# Nanobody swaps against a cytoplasmic protein from Thermotogae

Target sequence: MERVIVTIEASMEGTVDNFLLMRHRDVEYLKEALVTDDFERMMEIVKNLNNEGRCCGFDFIASIGTKLFAAASEKNKLAAEICVDLFSWYMTRIRTEVFGE

Starting nanobody: QVQLVESGGGLVQAGGSLRLSCAASGSIFGFGIFGWYRQAPGKERELVAAIVSARNTFYADSVKGRFTISRDNAKNTVYLQMNSLKPEDTAVYYCNFEQFRLRGGRFGEYDYWGKGTPVTVSS

Predicted structure:
């Protein structure tokens, strides 16, 4: 299985661990929202992911957040399902590396 | 630098079947989404089927149960098996690959399209 390596500064390690834990929960909440066609809930879950992803060094999560927000705002369930699946898949592949280690 | 070449389109009677192929060449590393889109004359291009990270498949409601997307990793080829075809399936079908790369600390997002293969379903 291919891994996705994200390099972080040592001072950010605890913050990044908490950020990733929250994103694992976000994926589960998004799956629930898909079952109920709750597009407003999806938008609420991901509305800040662009900024938060960039802030923590996860540009792909920021990109997923933007795409999922757009899909949900259009009530495009097929696009939203694909975004959630990609988000879920990505979360299982992330490995963090600390600079200089 | 991904090239996508579709084949397998043509004329078919309603109720018939076609199998579309999308041969991918070039640097297809990383993770991403292969999709089949279609565009009928005068309509917007729409996603028909997708395969995410070579595992999970997704379908538009209009084609569920009739179309199947699959991937042959050894040949870098994605297929769309189209059964029980209807006149409303008439369109140009496009292969798409949305690639996500993270190399050397840089995130890249790339979008590749084939030239399309026409499908006509006659009644």
């Amino acid at each position: 299985m291919e891994r996705v390596i994200v390099t972080i500064e040592a001072s950010m390690e605890g913050t990044v661990d908490n950020f990733l834990l929250m994103r694992h929960r976000d994926v589960e909440y998004l799956k629930e929202a898909l079952v109920t066609d709750d597009f407003e809930r999806m938008m609420e879950i991901v509305k800040n992911l662009n900024n938060e992803g960039r802030c923590c060094g996860f540009d792909f999560i920021a990109s997923i957040g933007t795409k999922l927000f757009a899909a949900a705002s259009e009530k495009n369930k097929l696009a939203a399902e694909i975004c959630v699946d990609l988000f879920s898949w990505y979360m299982t592949r992330i490995r963090t590396e600390v600079f200089g280690e | 630098q991904v090239q996508l070449v579709e084949s397998g389109g043509g004329l078919v009677q309603a109720g018939g079947s076609l199998r579309l192929s999308c041969a991918a060449s070039g640097s297809i590393f990383g993770f991403g989404i292969f999709g089949w889109y279609r565009q009928a004359p005068g309509k917007e291009r729409e996603l028909v089927a997708a395969i995410v990270s070579a595992r999970n498949t997704f379908y538009a409601d209009s084609v569920k149960g009739r179309f199947t997307i699959s991937r042959d990793n050894a040949k870098n080829t994605v297929y769309l098996q189209m059964n029980s075809l209807k006149p409303e399936d008439t369109a140009v079908y496009y292969c798409n690959f949305e690639q996500f790369r993270l190399r050397g600390g840089r995130f890249g997002e790339y979008d590749y399209w084939g030239k399309g293969t026409p499908v006509t379903v006659s009644s």

The site is mostly helical. The target offers hydrophobic side chains at Phe60, Leu78, Ile82, Leu86, Trp89 and Tyr90, along with Val4 on a strand. Among them lie its acidic Asp59, Glu81 and Asp85, polar Ser63 and basic Lys67. Residues are numbered sequentially along each chain, not by an antibody scheme.

The nanobody starts with CDR1 against the target's aromatic residues and Leu86, CDR2 along the helix from Glu81 to Trp89, and CDR3 reaching from Val4 to Lys67. Every structure and outcome here is a computed prediction, with no assay behind it. Each trial makes two nanobody swaps and is compared with the parent sequence, the best design up to that point.

## Trial 1: serine 53 to threonine, tyrosine 59 to phenylalanine

Predicted binding is essentially unchanged, and the parent sequence stays. Both CDR2 swaps are conservative: Thr53 rests on the target's Trp89 as serine does, and either ring at 59 only grazes target Leu78. Nanobody Ile33 loses its contact with target Leu86.

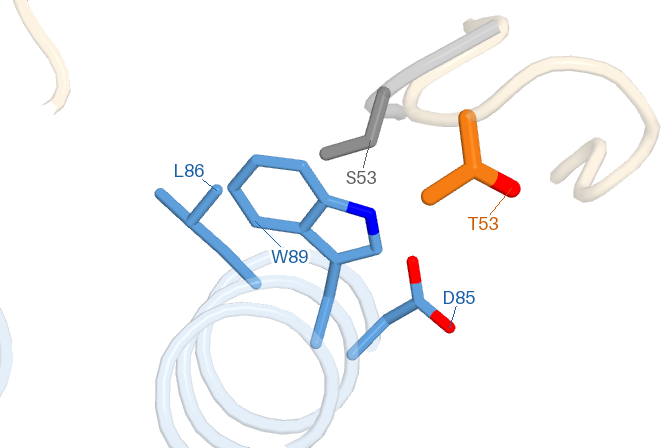
Serine 53 to threonine near target Asp85, Leu86 and Trp89, with the old side chain gray, the new one orange and target residues blue. Each close-up shows one of several predicted models, with close polar atoms joined by dashes; a bond that most other predictions lack is treated as absent in the text.

## Trial 2: serine 53 to arginine, phenylalanine 100 to lysine

The modelled interface deteriorates sharply, and neither swap is kept. The nanobody adopts a different pose in which both new charges pair with target Asp85, and Arg53 trades target Trp89 for Ile82. The salt bridges apparently cannot make up for lost packing, including that of CDR3's Phe100 on target Phe60 and Leu86.

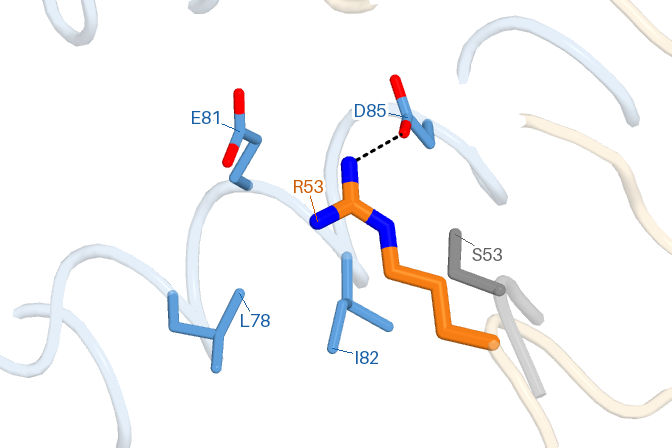
Serine 53 to arginine near target Glu81, Ile82 and Asp85, with the old binder laid onto the new pose.

## Trial 3: isoleucine 33 to serine, leucine 102 to lysine

This pair is predicted to diminish binding greatly and is dropped. No reliable pose emerges. In the parent sequence, CDR1's Ile33 covers target Ile82 and Leu86 while CDR3's Leu102 meets target Val4, so polar replacements probably suit at least one of these greasy patches poorly.

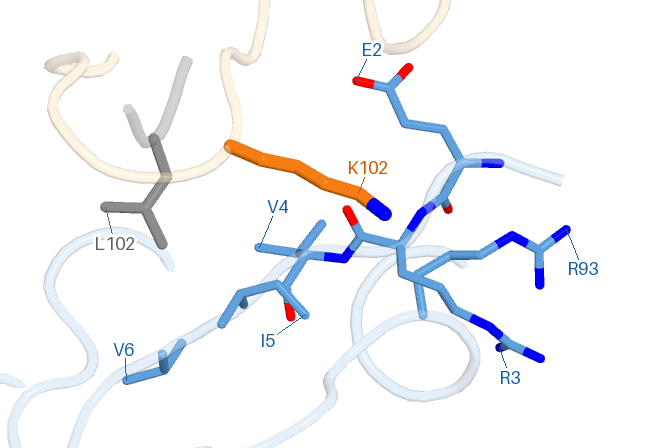
Leucine 102 to lysine near target Val4, Ile5 and Val6, with the variant laid onto the earlier pose.

## Trial 4: serine 53 to threonine, leucine 102 to phenylalanine

The modelled interface improves, and both swaps enter the parent sequence. Where leucine reaches only target Val4, Phe102 also meets Phe60 and Tyr90, while Thr53 just brushes target Trp89. A broad ring plausibly fills this aromatic patch better, although neither swap is tested alone.

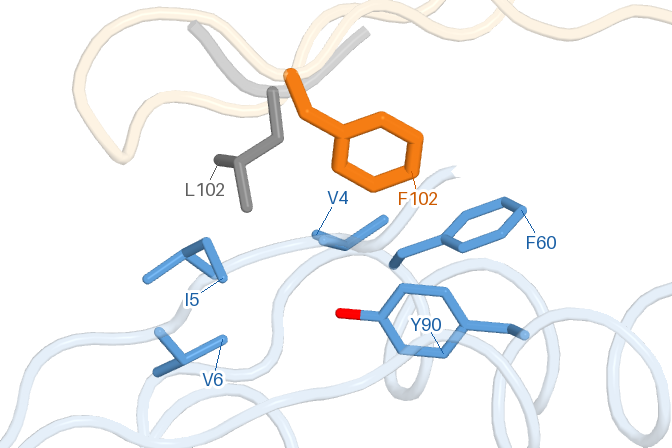
Leucine 102 to phenylalanine beside target Val4, Phe60 and Tyr90.

## Trial 5: asparagine 56 to aspartate, phenylalanine 58 to glycine

Predicted binding falls steeply, so the parent sequence stands. The variant has no dependable pose. CDR2's Asn56 hydrogen-bonds to target Asp85 in the parent sequence, and an aspartate there would face a like charge. Glycine also removes the ring lying across target Glu81, Ile82 and Asp85. Either could be responsible.

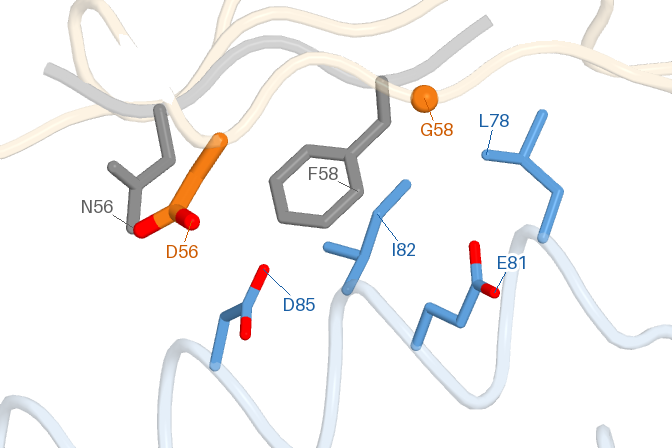
Phenylalanine 58 to glycine and asparagine 56 to aspartate near target Glu81, Ile82 and Asp85.

## Trial 6: phenylalanine 58 to arginine, phenylalanine 100 to tyrosine

Together these swaps are predicted to boost binding, and both carry forward. Arg58 still lies against target Glu81 and Ile82 and adds salt bridges to Glu81 and Asp85, a sensible match for an acidic helix face. Tyr100 preserves the packing on target Phe60 and Leu86.

Nanobody Val52 also gains target Ile82 and Asp85, and Phe102 gains Trp89, while Glu109 loses its hydrogen bond to target Ser63. The credit belongs to the pair.

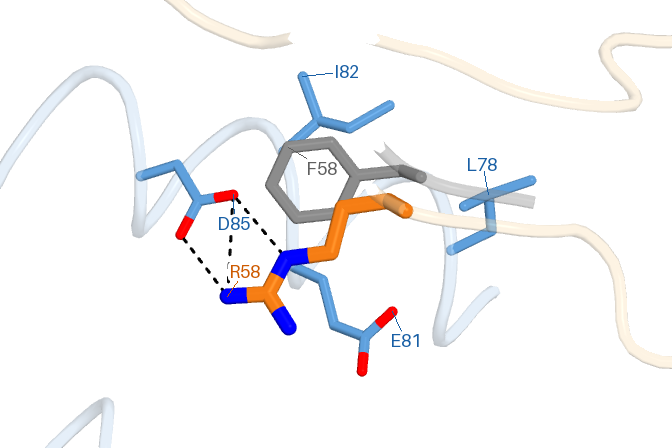
Phenylalanine 58 to arginine beside target Glu81, Ile82 and Asp85.

## Trial 7: valine 52 to tyrosine, phenylalanine 102 to tryptophan

The modelled interface deteriorates, and both swaps are discarded. Tyr52 hydrogen-bonds to target Asp85 but gives up valine's hold on Ile82 and Leu86, and Trp102 misses target Trp89. Nanobody Glu109 regains its bond to target Ser63, but the backbone hydrogen bond from nanobody Gly105 to target Asp59 disappears. The larger rings may fit less snugly.

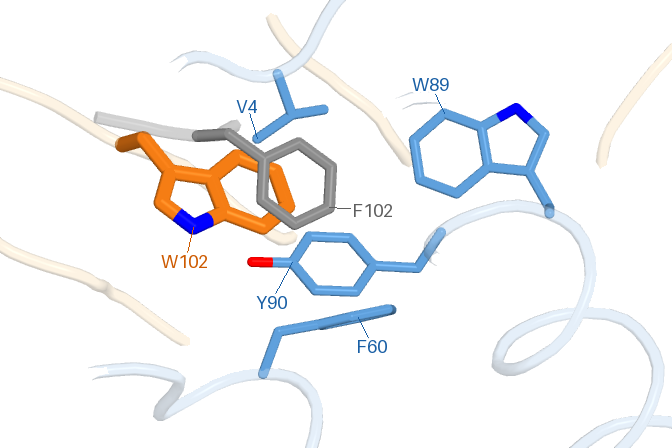
Phenylalanine 102 to tryptophan among target Val4, Phe60, Trp89 and Tyr90.

## Trial 8: phenylalanine 31 to valine, glycine 108 to aspartate

Here the modelled interface improves, making this the new parent sequence. By this stage CDR1's Phe31 packs only on target Trp89, and valine does the same. Position 108 in CDR3 has no lasting target contact before or after. The contacts do not explain the gain.

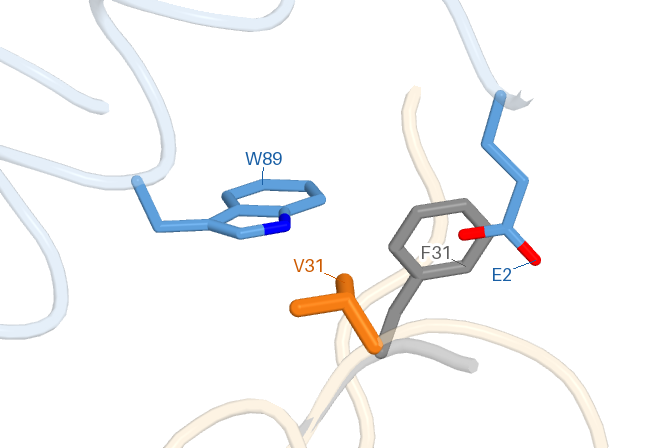
Phenylalanine 31 to valine near target Glu2 and Trp89.

## Trial 9: valine 52 to tyrosine, arginine 58 to asparagine

These swaps are predicted to diminish binding severely and are not kept. Tyr52 again loses target Leu86, and Asn58 touches only target Ile82, without arginine's salt bridges. Nanobody Thr53 and Asn56 lose their packing on target Trp89 and Asp85. A new backbone bond between nanobody Gly104 and target Ile5 seems not to offset the loosened CDR2.

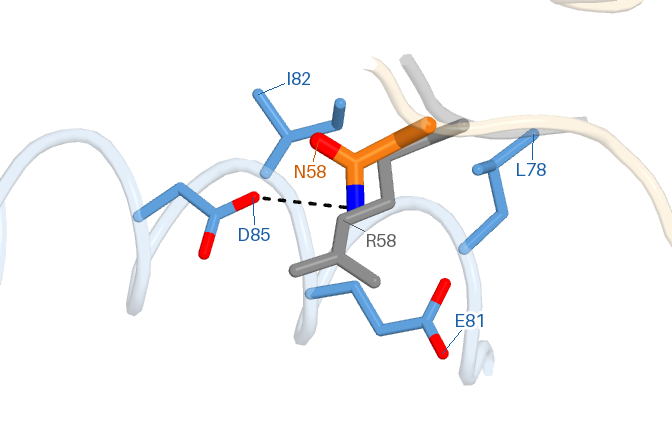
Arginine 58 to asparagine near target Glu81, Ile82 and Asp85.

## Trial 10: valine 52 to lysine, phenylalanine 102 to valine

The modelled interface deteriorates badly, leaving the parent sequence in place. No trustworthy pose is found. Lysine puts a charge where valine meets target Ile82 and Leu86, albeit near Asp85, and valine at 102 is probably too short to span target Val4, Phe60, Trp89 and Tyr90.

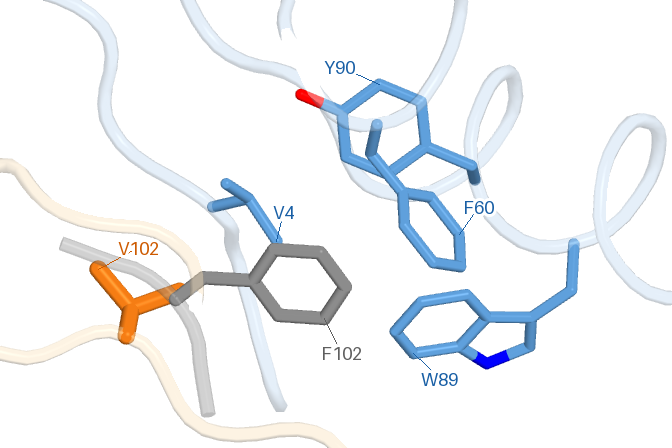
Phenylalanine 102 to valine among target Val4, Phe60, Trp89 and Tyr90, with the variant laid onto the earlier pose.

## Trial 11: isoleucine 33 to valine, arginine 58 to asparagine

Predicted binding holds level, and the parent sequence is retained. Val33 keeps target Leu86 and adds Ile82, which nanobody Ala50 now also meets. This time Asn58 packs on target Glu81 and hydrogen-bonds to Asp85. The salt bridges thus appear dispensable in this setting, which suggests that their loss alone does not explain trial 9.

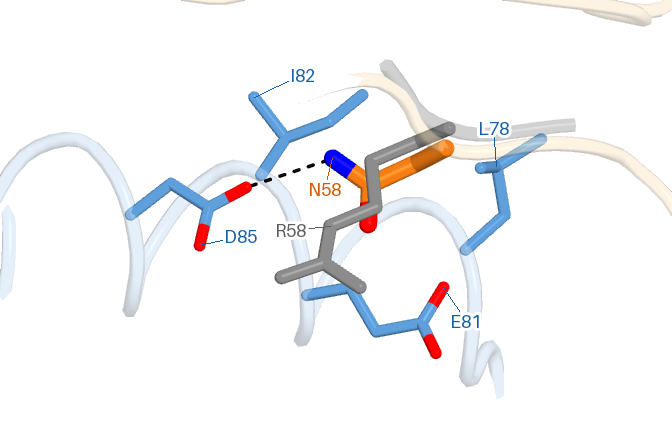
Arginine 58 to asparagine beside target Leu78, Glu81, Ile82 and Asp85.

## Trial 12: arginine 55 to asparagine, tyrosine 100 to proline

A large loss of binding is predicted, and the pair is set aside. CDR2's Arg55 only skims target Trp89 and Thr92, and asparagine makes no stable contact. Pro100 keeps target Phe60 but not Leu86, and nanobody Gly105 loses its bond to target Asp59. Proline's constrained backbone may distort CDR3.

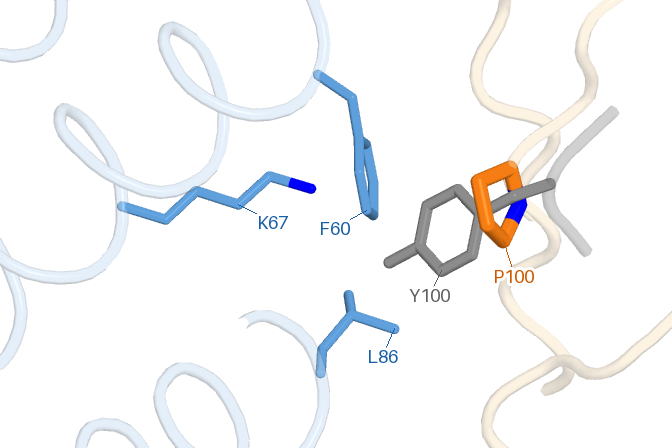
Tyrosine 100 to proline near target Phe60, Lys67 and Leu86.

## Trial 13: valine 52 to asparagine, arginine 106 to asparagine

The modelled interface deteriorates, so neither swap carries forward. Asn52 hardly reaches target Asp85 and leaves Ile82 and Leu86, while nanobody Ile33 and Thr53 slip off target Leu86 and Trp89. CDR3's position 106 stays marginal to target Asp59. Lost hydrophobic packing is a plausible cause.

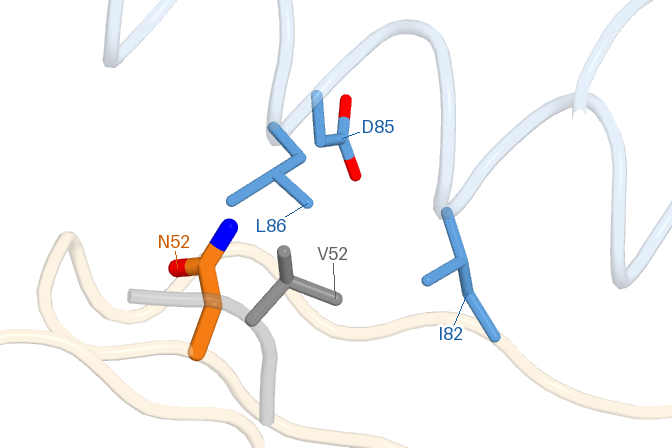
Valine 52 to asparagine near target Ile82, Asp85 and Leu86.

## Trial 14: alanine 50 to valine, phenylalanine 107 to tyrosine

The modelled interface is about as good as before, and the parent sequence stays. CDR2's Val50 packs on target Ile82, but nanobody Arg58 loses that contact. CDR3's Tyr107 keeps the ring against target Asp59, Phe60 and Ser63 and hydrogen-bonds to Ser63, with no evident net benefit.

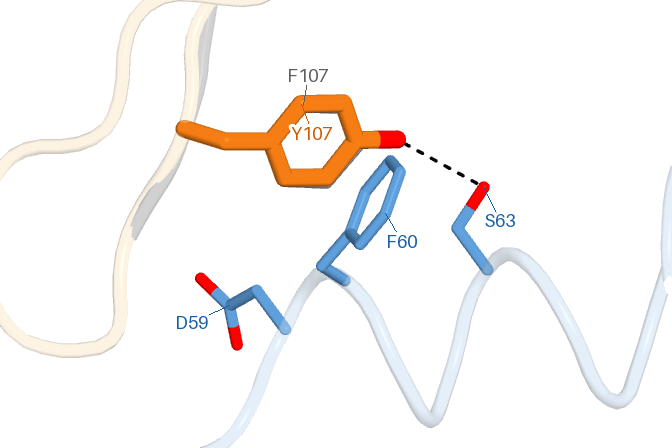
Phenylalanine 107 to tyrosine beside target Asp59, Phe60 and Ser63.

## Trial 15: arginine 58 to lysine, glycine 104 to glutamate

The pair is predicted to diminish binding and is dropped. Lys58 keeps arginine's packing and the salt bridge to target Asp85, but not the one to Glu81. CDR3's Glu104 hydrogen-bonds to target Thr7, and nanobody Ile33 loses target Leu86. Since asparagine at 58 can be tolerated, the lost glycine may matter more than the lost salt bridge.

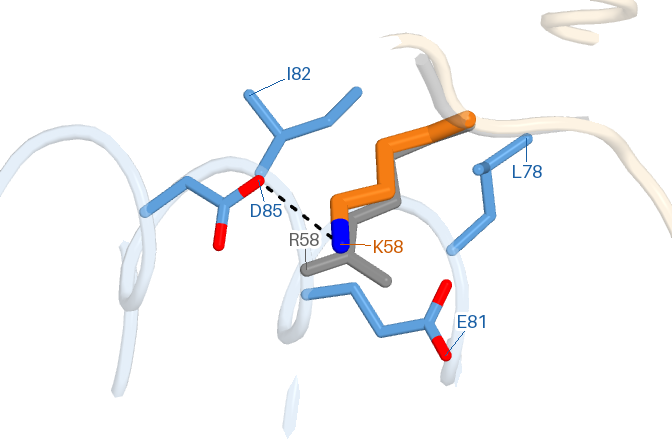
Arginine 58 to lysine beside target Glu81, Ile82 and Asp85.

## Trial 16: threonine 53 to isoleucine, tyrosine 100 to phenylalanine

Predicted binding hardly moves, and the parent sequence remains. Ile53 adds target Leu86 to its contact with Trp89. Phe100 covers target Phe60 and Leu86 just as tyrosine does, suggesting that the ring matters more than the hydroxyl.

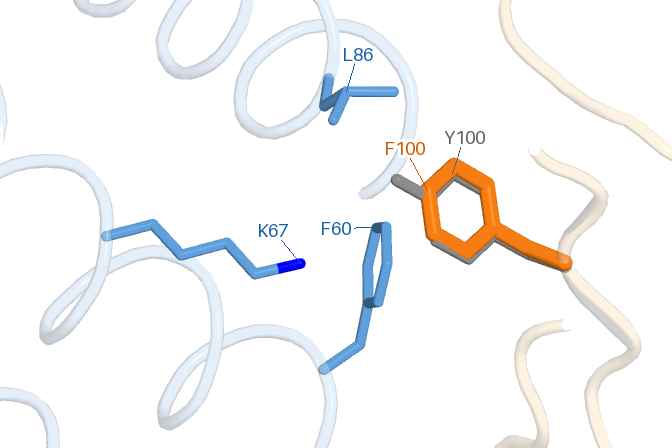
Tyrosine 100 to phenylalanine beside target Phe60, Lys67 and Leu86.

## Trial 17: arginine 58 to tryptophan, phenylalanine 102 to serine

The modelled interface deteriorates drastically, and both swaps are rejected. With no credible pose, the reasons are conjecture: tryptophan brings bulk without charge to target Glu81 and Asp85, and serine would leave the patch around target Phe60 and Tyr90 largely uncovered.

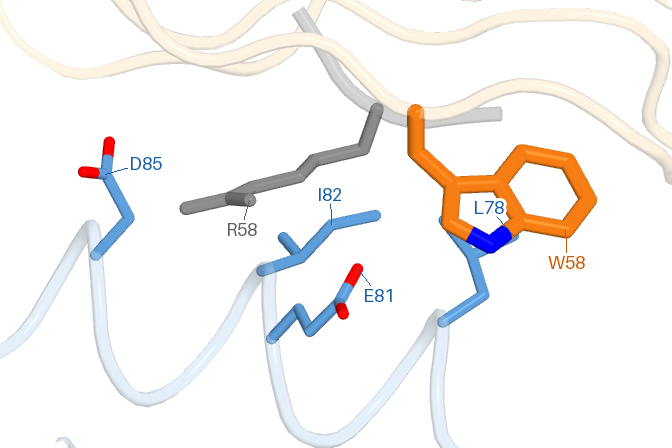
Arginine 58 to tryptophan near target Glu81, Ile82 and Asp85.

## Trial 18: glycine 104 to leucine, glycine 105 to alanine

These CDR3 swaps are predicted to diminish binding, so the glycines stay. Leu104, like glycine, only grazes the target strand around Ile5 and Val6, and Ala105 keeps the backbone bond to target Asp59. The contacts offer little explanation, though the loop may need glycine's conformational freedom.

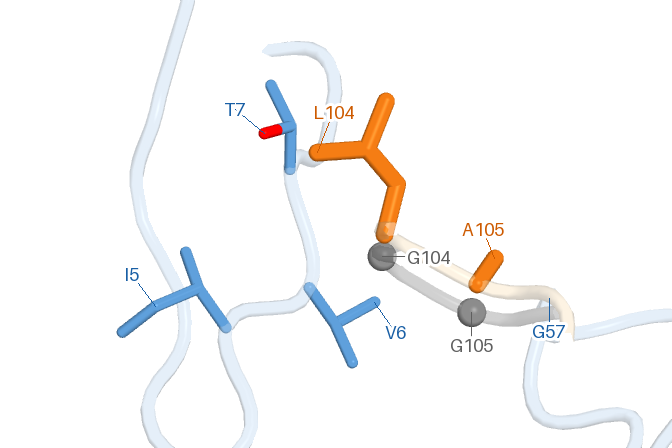
Glycine 104 to leucine and glycine 105 to alanine near target Ile5, Val6, Thr7 and Gly57.

## Trial 19: threonine 53 to aspartate, phenylalanine 102 to tyrosine

Predicted binding drops heavily, and neither swap is adopted. Asp53 scarcely touches target Trp89. Tyr102 lies on target Val4 and Val6, away from Phe60, Trp89 and Tyr90, perhaps because its hydroxyl is hard to bury there. Nanobody Ile33 and Ala50 take over target Ile82 from Val52, and Gly105 loses its bond to target Asp59.

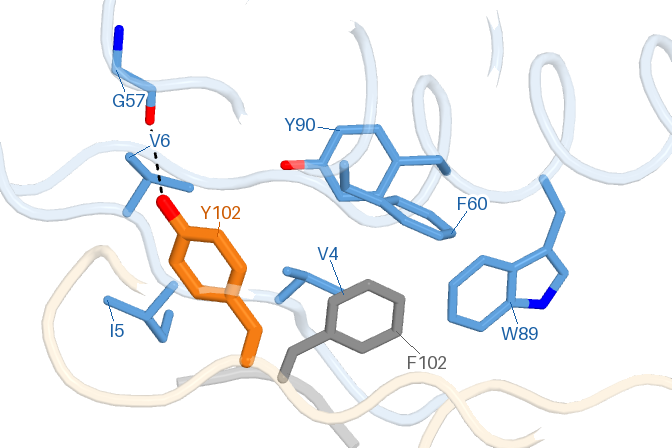
Phenylalanine 102 to tyrosine near target Val4, Val6, Phe60, Trp89 and Tyr90.

## The resulting design

The best design is the parent sequence from trial 8, carrying Val31, Thr53, Arg58, Tyr100, Phe102 and Asp108. Its modelled interface is confident and greatly improved over the start.

Final nanobody: QVQLVESGGGLVQAGGSLRLSCAASGSIFGVGIFGWYRQAPGKERELVAAIVTARNTRYADSVKGRFTISRDNAKNTVYLQMNSLKPEDTAVYYCNFEQYRFRGGRFDEYDYWGKGTPVTVSS

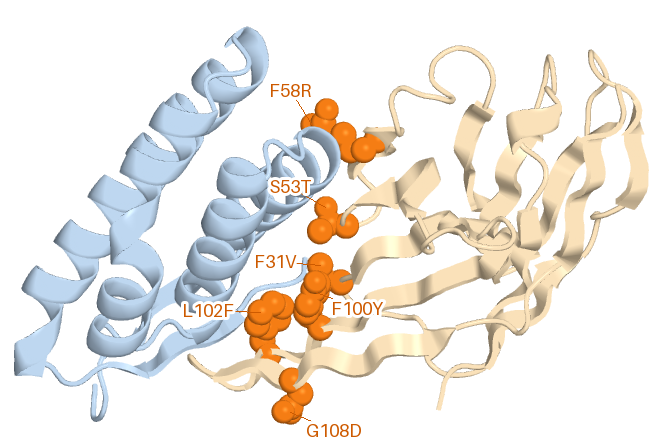
The whole final complex, with the target pale blue, the nanobody pale orange and side chains that differ from the start as orange spheres.

## What this target wants

The predictions favor close hydrophobic packing, edged by matching charges, although paired swaps make each position's role an inference. In CDR3, they favor phenylalanine at 102 against target Val4, Phe60, Trp89 and Tyr90. Either phenylalanine or tyrosine suits 100, over target Phe60 and Leu86, and 107, beside target Asp59, Phe60 and Ser63. Glycines at 104 and 105 are worth keeping, as is nanobody Glu109's salt bridge to target Lys67.

Along the target's Ile82 and Leu86, the predictions favor compact aliphatic side chains: valine at nanobody 52 and isoleucine or valine at 33. Valine at 31 and an uncharged residue at 53 suit target Trp89, and framework Leu47 covers target Leu78. Facing target Glu81 and Asp85, they favor asparagine at 56 and arginine at 58, where asparagine can also serve.

The swaps to avoid, judging by the pairs that fare worse, are charges at 53, 100 or 102, a polar or bulky residue at 52, serine at 33, aspartate at 56, glycine or tryptophan at 58, and proline at 100. At 102, even tyrosine and tryptophan appear only in poorer designs. In these models, a new hydrogen bond or salt bridge seldom compensates for lost hydrophobic packing.